# Reading a nanobody interface on RecR, one mutant at a time

The target is RecR from Chloroflexota, a recombination protein involved in bacterial DNA repair. The site is a largely hydrophobic patch formed by short helices and a glycine-rich loop, with a few acidic side chains.

Target sequence: MSSNNQVSISSIITELIGHLGQLPGIGPKTAERLAFHIIKAPESKIIELSKSLEKSKQMLTFCKICFIVTENDPCSICTNEYRDKSVLCIVHDSIDAYAIENTNSYTGTYHILNGSISPINGIGPQELTISNLIERINKSTPKEIIIATNPTIEGDATSTYIINQITNNEIKISRLAIGIPIGGDLDYTDNKTLTQAFNSRQSIR

Starting nanobody: QVQLVESGGGLVQAGGSLRLSCAASGSIFNVIWEGWYRQAPGKQRELVAAIAASGRITYADSVKGRFTLSRDNAKNTVYLQMNSLKPEDTAVYYCNVMAEESYWGQGTQVTVSS

Here is the predicted structure of the unmutated complex.
């Protein structure tokens, strides 16, 4: 068992680990586990994954009206005549809009900001779709605007800026409620969520 | 045209204190935040501290507990009190007001000697 049997780590394996580790939420150990899973998986499964990655970059675009990630521009929500165009829901990202869609409880339309105002990252309103949103609001004059931005410092900064740009006082502006999860226990609810639920408590009488 | 005028930079020994101030020459509408960024040689500009229109203050982790941002509404001036200064705090400090566009001061040098 001399050094002639010693095997070096392949640069191909290292490169794959590196690419996976660049994804948000994937640390070095997770990237390694995913890489070796991919290496061991049936080739046909991995070829289909690769094709899906390429297709997502080639076939997806952003709706020119609401900026949702979509195959068709304008998107199927904006072109649907049965949607209530008088209600407009503002979200940070397409994933948030699709999460609301999956509830099957919302029949209005969306506007996707594609991010949030962030002092830490130096991201101001010009880097988001806010000017398009304000132009859309002035043209369509919705009856209600629903703020579905995240309840964070960045989300609050973003929503405050947008609200200040809306000069029509007849438009109802509402926000998604923050509360205890349905079926959840108080003692398992994180401190920030519990604080917001307490501060936003509703009167019964 | 609104100008941001910075003052208070300089040379200080480690452990010392400085107070930066930034005054705006006029009104800026729909301010999102006001505060300070810094840029050390060879590094990207980074947030130091900012106060949002709501009054909420954000600090970079590296300065929490040592720096204090405050605002004097009567003087239309933002202050950065820098205590327990370290050589790592050496940078050009820029006053910033973010609204629809970003407004920046000329920068003031802060140098912390060991």
């Amino acid at each position: 068992m001399s050094s002639n049997n010693q095997v070096s780590i392949s640069s191909i394996i290292t490169e794959l680990i590196g690419h996976l580790g660049q994804l948000p939420g994937i640390g070095p150990k997770t990237a390694e586990r995913l890489a070796f899973h991919i290496i061991k998986a049936p080739e046909s499964k991995i070829i289909e994954l690769s094709k899906s990655l390429e297709k997502s970059k080639q076939m997806l675009t952003f709706c020119k009206i609401c900026f949702i990630v979509t195959e068709n521009d304008p998107c199927s929500i904006c072109t649907n005549e049965y949607r209530d165009k008088s209600v407009l829901c503002i979200v940070h990202d397409s994933i948030d809009a699709y999460a609301i869609e999956n509830t099957n409880s919302y029949t209005g339309t969306y506007h996707i900001l594609n991010g949030s105002i962030s002092p830490i990252n130096g991201i101001g309103p010009q880097e988001l779709t806010i000017s398009n949103l304000i132009e859309r609001i002035n043209k369509s004059t919705p009856k209600e605007i629903i703020i579905a931005t995240n309840p964070t410092i960045e989300g609050d900064a973003t929503s405050t800026y947008i609200i200040n740009q809306i000069t029509n006082n007849e438009i109802k502006i509402s926000r998604l409620a923050i509360g205890i999860p349905i079926g959840g226990d108080l003692d398992y609810t994180d401190n920030k969520t519990l604080t917001q639920a307490f501060n936003s408590r509703q009167s019964i009488r | 045209q609104v100008q941001l005028v910075e003052s208070g930079g300089g040379l200080v020994q480690a452990g010392g204190s400085l107070r930066l101030s930034c005054a705006a020459s006029g009104s800026i509408f729909n301010v999102i935040w006001e505060g300070w960024y810094r840029q050390a040689p060879g590094k990207q500009r980074e947030l130091v501290a900012a106060i949002a229109a709501s009054g909420r203050i954000t600090y970079a982790d590296s300065v929490k507990g040592r720096f204090t941002l405050s605002r004097d509404n009567a003087k239309n001036t933002v202050y950065l009190q820098m205590n327990s200064l370290k050589p790592e705090d050496t940078a050009v400090y820029y006053c910033n007001v973010m609204a629809e566009e970003s407004y920046w001061g000329q920068g003031t040098q802060v140098t912390v000697s060991s």

Numbering is sequential along each chain, with no antibody scheme. Every residue mentioned from 117 upward is the target's, and all lower numbers are the nanobody's. All structures here, and every gain, loss or tie, are computed rather than measured. Each mutant is built on the current lead, initially the starting nanobody.

## 1. A53F/R56G

When A53F/R56G is applied, binding is predicted to weaken. In CDR2, Ala53 has no stable contact, while Arg56 lies against target Ile153 and forms a salt bridge with Asp156. Glycine gives that up, but the mutant has no reliable pose and the two effects can't be separated.

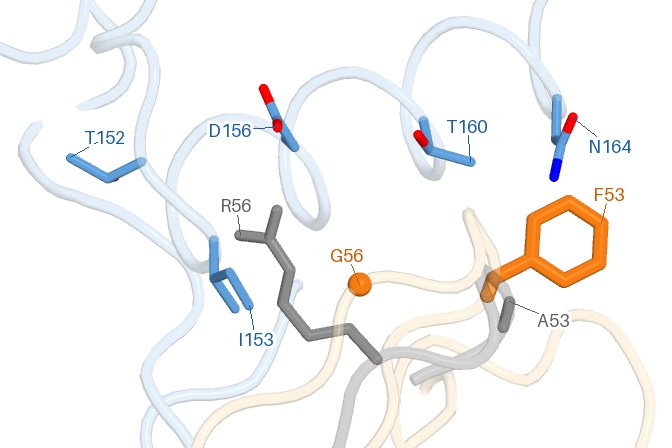
R56G and A53F near target Ile153, Asp156 and Thr160, with old side chains gray, new ones orange and target residues blue. In every panel, a dashed line is a polar contact in that particular model; the discussion ignores those that don't recur across predictions.

## 2. I32V

I32V likely leaves complex formation unaffected. In CDR1, Ile32 touches target Ile117, Pro125 and Tyr161, whereas the shorter valine meets Ala157, Thr160 and Tyr161 in a shifted pose. Ser54 gains a hydrogen bond to Asp156, but framework Tyr37 loses its bond to the Pro119 backbone. The trades seem to cancel, and the lead stays.

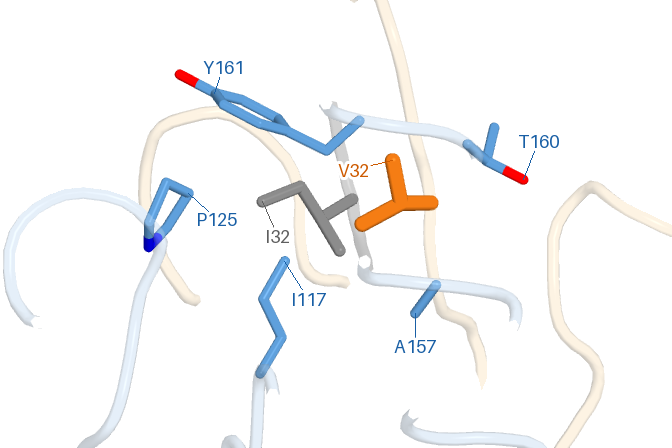
I32V with target Ile117, Pro125, Ala157, Thr160 and Tyr161.

## 3. N30S/A50V/R56S/M98L

Next to the current lead, N30S/A50V/R56S/M98L is predicted to bind worse. Asn30 (CDR1) only grazes the target around Tyr161, and Ala50 (CDR2) grazes Pro119. Arg56 supplies the salt bridge, and Met98 (CDR3) covers Gly124 and Pro125. With no dependable model, I can't single out a culprit.

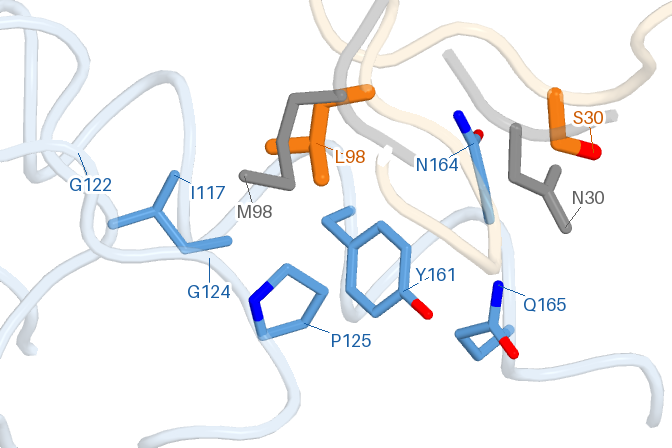
M98L and N30S laid onto the earlier pose, near target Gly124, Pro125, Tyr161 and Asn164.

## 4. T58V

Incorporating T58V is not expected to alter affinity. Thr58 in CDR2 rests on target Ile120, and the similarly shaped valine keeps that contact and adds Ile153. A nonpolar group suits those neighbors, but the lead is unchanged.

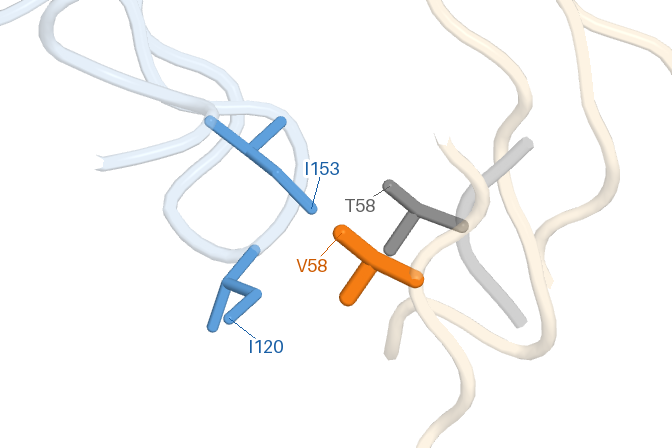
T58V beside target Ile120 and Ile153.

## 5. A50I

A50I computes as weaker binding. Ala50 just brushes target Pro119, and with isoleucine the complex can't be placed reliably. My inference is that there is little room here for more than a methyl group.

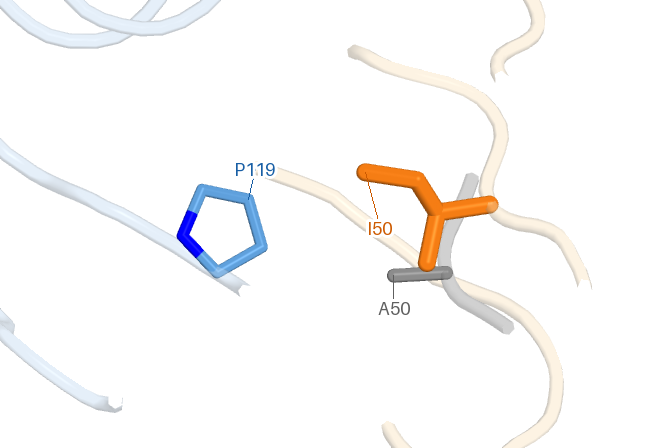
A50I beside target Pro119.

## 6. T58V/E100I

The nanobody bearing T58V/E100I is predicted to hold the target less well than the current lead, and its pose is uncertain. T58V alone is neutral, so suspicion falls on E100I in CDR3. Glu100 only skims target Pro125, Gln126 and Tyr161, so its contacts don't explain the drop.

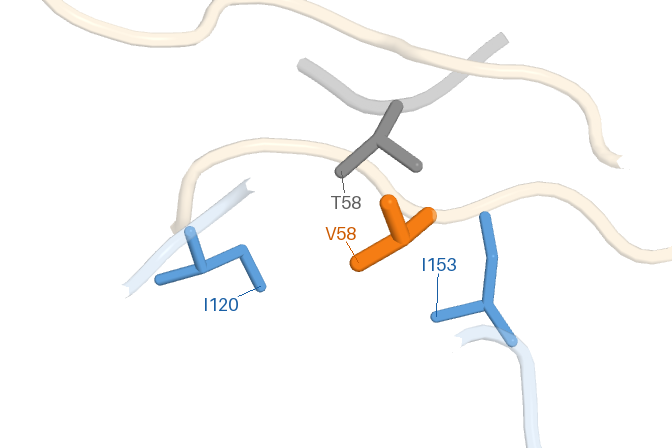
T58V with target Ile120 and Ile153.

## 7. W33H/R56D

With W33H/R56D applied, modelled binding weakens sharply, and no trustworthy pose emerges. Trp33 in CDR1 spreads over target Ile117, Ser118 and Pro119, and histidine offers a smaller, more polar ring. Asp56 would also put a negative charge near target Asp156. Either could hurt.

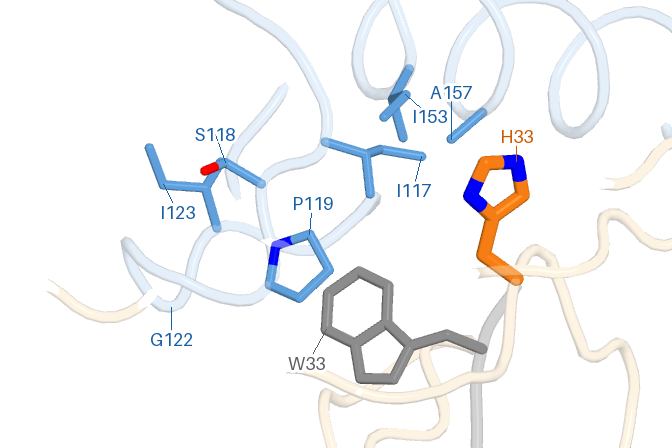
W33H near target Ile117, Ser118, Pro119 and Ile123.

## 8. I32E/T58Y

I32E/T58Y likely disfavors complex formation strongly. Glutamate brings a charge to where Ile32 meets target Ile117, Pro125 and Tyr161, while tyrosine adds bulk where Thr58 meets Ile120. Burying a charge and crowding are both plausible costs, though the model is too uncertain to show either.

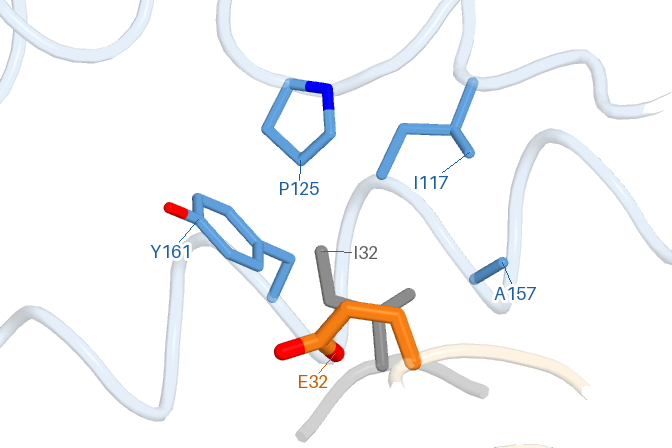
I32E among target Ile117, Pro125, Ala157 and Tyr161.

## 9. M98N

Compared with the current lead, M98N is predicted to bind far worse, with no settled pose. Met98 lays a flexible, nonpolar chain over target Gly124 and Pro125. Asparagine is shorter and polar, so it probably can't cover that surface. As a single mutation, this is good evidence that the position matters.

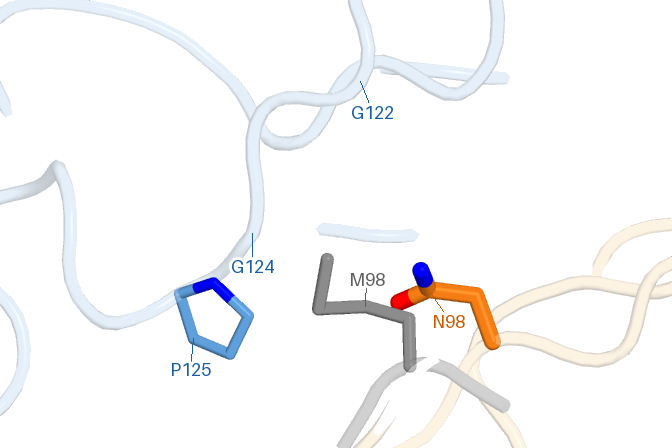
M98N near target Gly122, Gly124 and Pro125.

## 10. I32T/R56N/E100R/E101D

Incorporating I32T/R56N/E100R/E101D is expected to reduce affinity greatly. It makes the hydrophobic contact at 32 more polar, removes the salt bridge at 56, reverses the charge at 100 and shortens Glu101, which only brushes target Gln126. No credible pose is available to apportion blame.

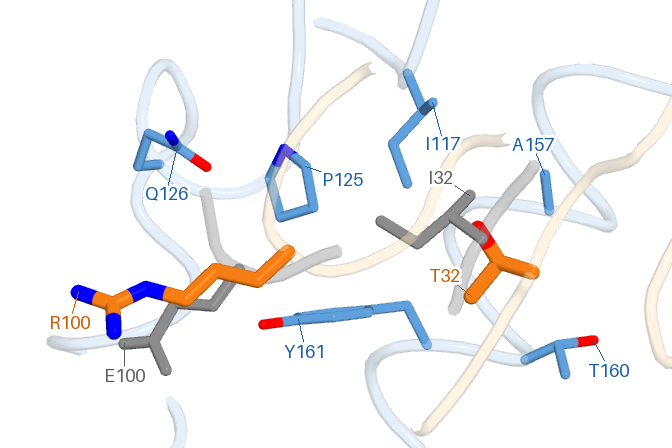
I32T and E100R near target Ile117, Pro125, Gln126 and Tyr161.

## 11. E100L

The computed result for E100L is weaker binding, without a reliable pose. As with isoleucine, a hydrophobic replacement at the rim near target Gln126 doesn't pay in this background. The faint contacts of Glu100 don't reveal why.

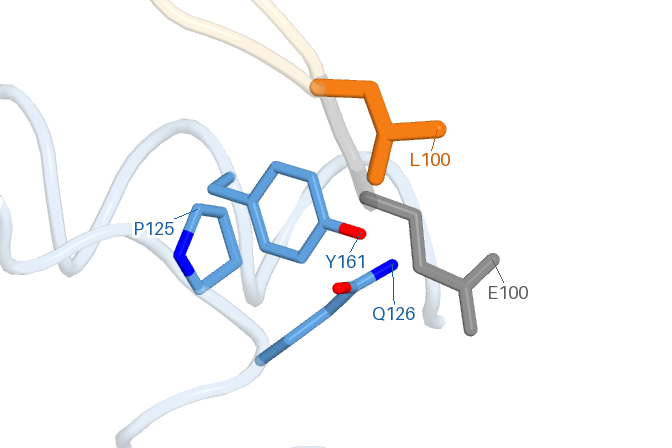
E100L near target Pro125, Gln126 and Tyr161.

## 12. A52L

The nanobody bearing A52L is predicted to grip the target better, and it becomes the current lead. Ala52 in CDR2 has no consistent contact, but leucine reaches target Ile153, Asp156 and Ala157, probably filling vacant space against that helix.

The pose shifts too. Trp33 trades Ile117 and Ser118 for Ile153 and Glu154, and Tyr37 swaps its hydrogen bond to Pro119 for contact with Ile120.

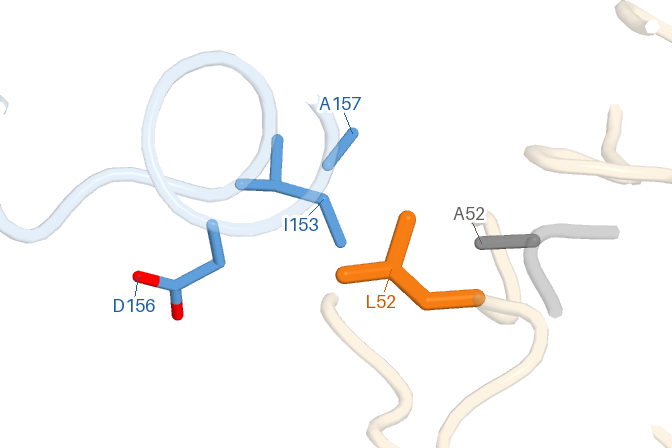
A52L with target Ile153, Asp156 and Ala157.

## 13. L52F/E100L

When L52F/E100L is applied, binding should strengthen, so this is the new lead. Phe52 keeps target Ile153 and Ala157, leaves Asp156 and reaches Pro119, spanning both sides of the site. The pose moves again, returning Trp33 to Ile117 and Ser118 and adding Ile123.

Glu100 hydrogen-bonds to Tyr161 in the previous lead, whereas Leu100 lies against Gln126 and makes a backbone hydrogen bond to it. E100L alone is unfavorable in the starting design, which makes Phe52 a tempting explanation, but neither mutation is isolated here.

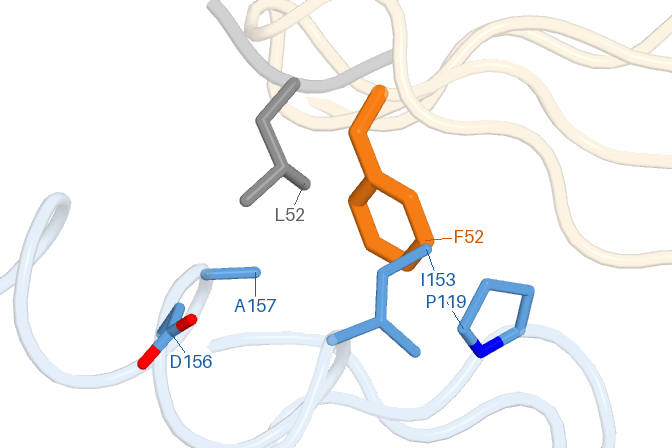
L52F with target Pro119, Ile153, Asp156 and Ala157.

## 14. A99L

A99L likely makes no difference to complex formation, and it isn't kept. Both side chains at this CDR3 position merely skirt target Pro125, so the added bulk finds little to cover. Met98 loses Pro125 and Leu100 loses its hydrogen bond, at no evident cost.

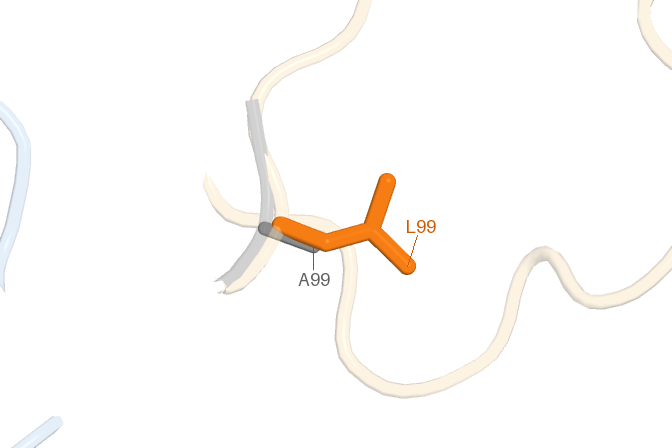
A99L, with no target residue close enough to draw.

## 15. F52M/R56A

Next to the current lead, F52M/R56A is predicted to bind about equally well, so the lead stays. Met52 retains target Pro119 and Ile153 but loses Ala157. Ala56 still touches Ile153 without the salt bridge, while Trp33 gains Gly122 and Thr58 gains Ile120. In this setting the salt bridge appears dispensable.

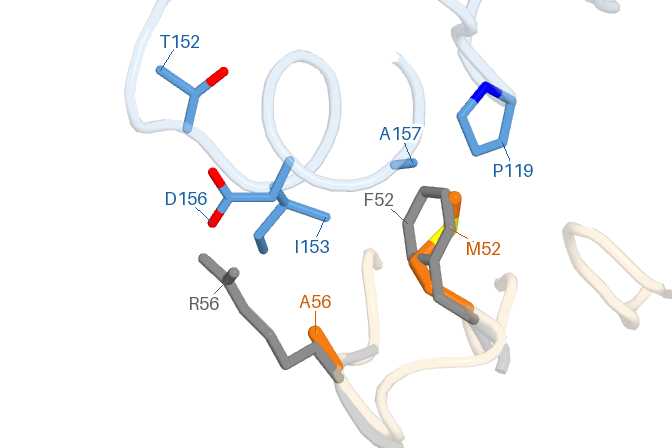
F52M and R56A near target Pro119, Ile153, Asp156 and Ala157.

## 16. I32V/A53F/S54N/R56G

Incorporating I32V/A53F/S54N/R56G is expected to boost affinity, and it takes over as lead. Val32 keeps the isoleucine's partners. CDR2 positions 53 and 54, previously without lasting contacts, now engage: Phe53 lies across target Ala157, Thr160 and Tyr161, and Asn54 meets Thr160. Phe52 adds Glu154.

The new packing seems to outweigh losing the salt bridge, the Met98 contact with Pro125 and the Leu100 hydrogen bond, though no single mutation can take credit. A53F/R56G is unfavorable in the starting design, so its surroundings evidently matter.

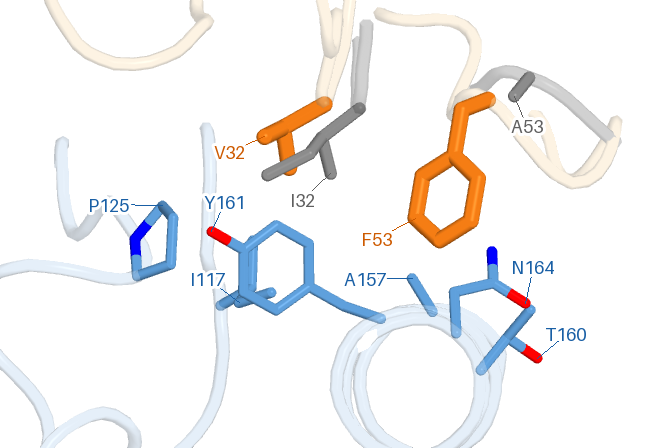
I32V and A53F with target Ile117, Pro125, Ala157, Thr160 and Tyr161.

## 17. W33I/A50K/N54M/A99L

W33I/A50K/N54M/A99L computes as much weaker binding, with no convincing pose, and is dropped. Isoleucine replaces the broad ring covering target Ile117 to Pro119, Ile123 and Gly124. Lysine puts length and charge where Ala50 now sits against Pro119. I suspect those two, but Asn54 on Thr160 and the noncontacting Ala99 change as well.

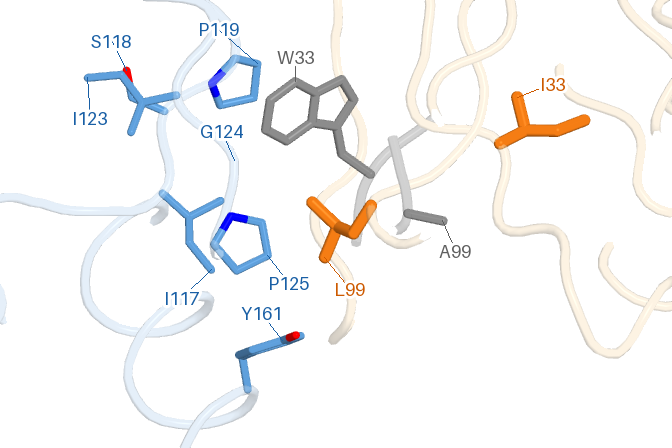
W33I and A99L laid onto the earlier pose, near target Ile117, Pro119, Ile123 and Pro125.

## What this target wants

The best design overall is mutant 16, which carries I32V/A52F/A53F/S54N/R56G/E100L relative to the start. It has a confidently modelled interface and is predicted to bind far better than the starting nanobody.

Final sequence: QVQLVESGGGLVQAGGSLRLSCAASGSIFNVVWEGWYRQAPGKQRELVAAIFFNGGITYADSVKGRFTLSRDNAKNTVYLQMNSLKPEDTAVYYCNVMALESYWGQGTQVTVSS

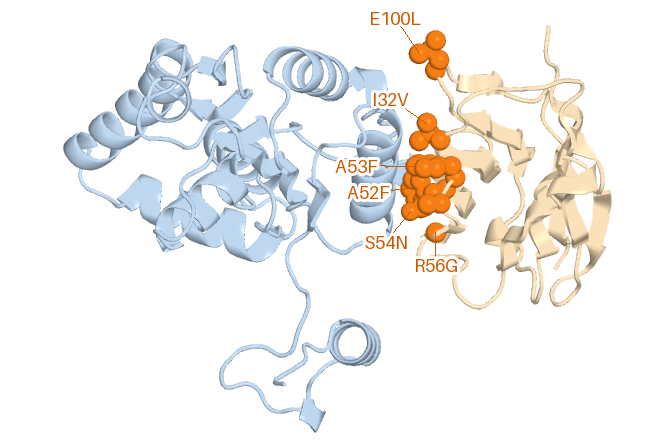
The whole final complex, target pale blue and nanobody pale orange, with side chains that differ from the start as orange spheres.

The predictions favor hydrophobic coverage of both halves of the site. On the Ile117 to Pro125 side, that means tryptophan at nanobody position 33, valine or isoleucine at 32 and methionine at 98. Framework Leu47 covers Pro119 and Ile120, and Tyr37 hydrogen-bonds to the Pro119 backbone.

On the Ile153 to Tyr161 helix, they favor a large nonpolar residue at 52. The best combination has phenylalanine at both 52 and 53, with Asn54 against Thr160. Arg56 can go once that packing is present, and Leu100 is supported only alongside a large residue at 52.

Avoid enlarging Ala50 or putting a short polar residue at 98. Be wary of shrinking Trp33 or making 32 polar, although that evidence comes only from combined mutations.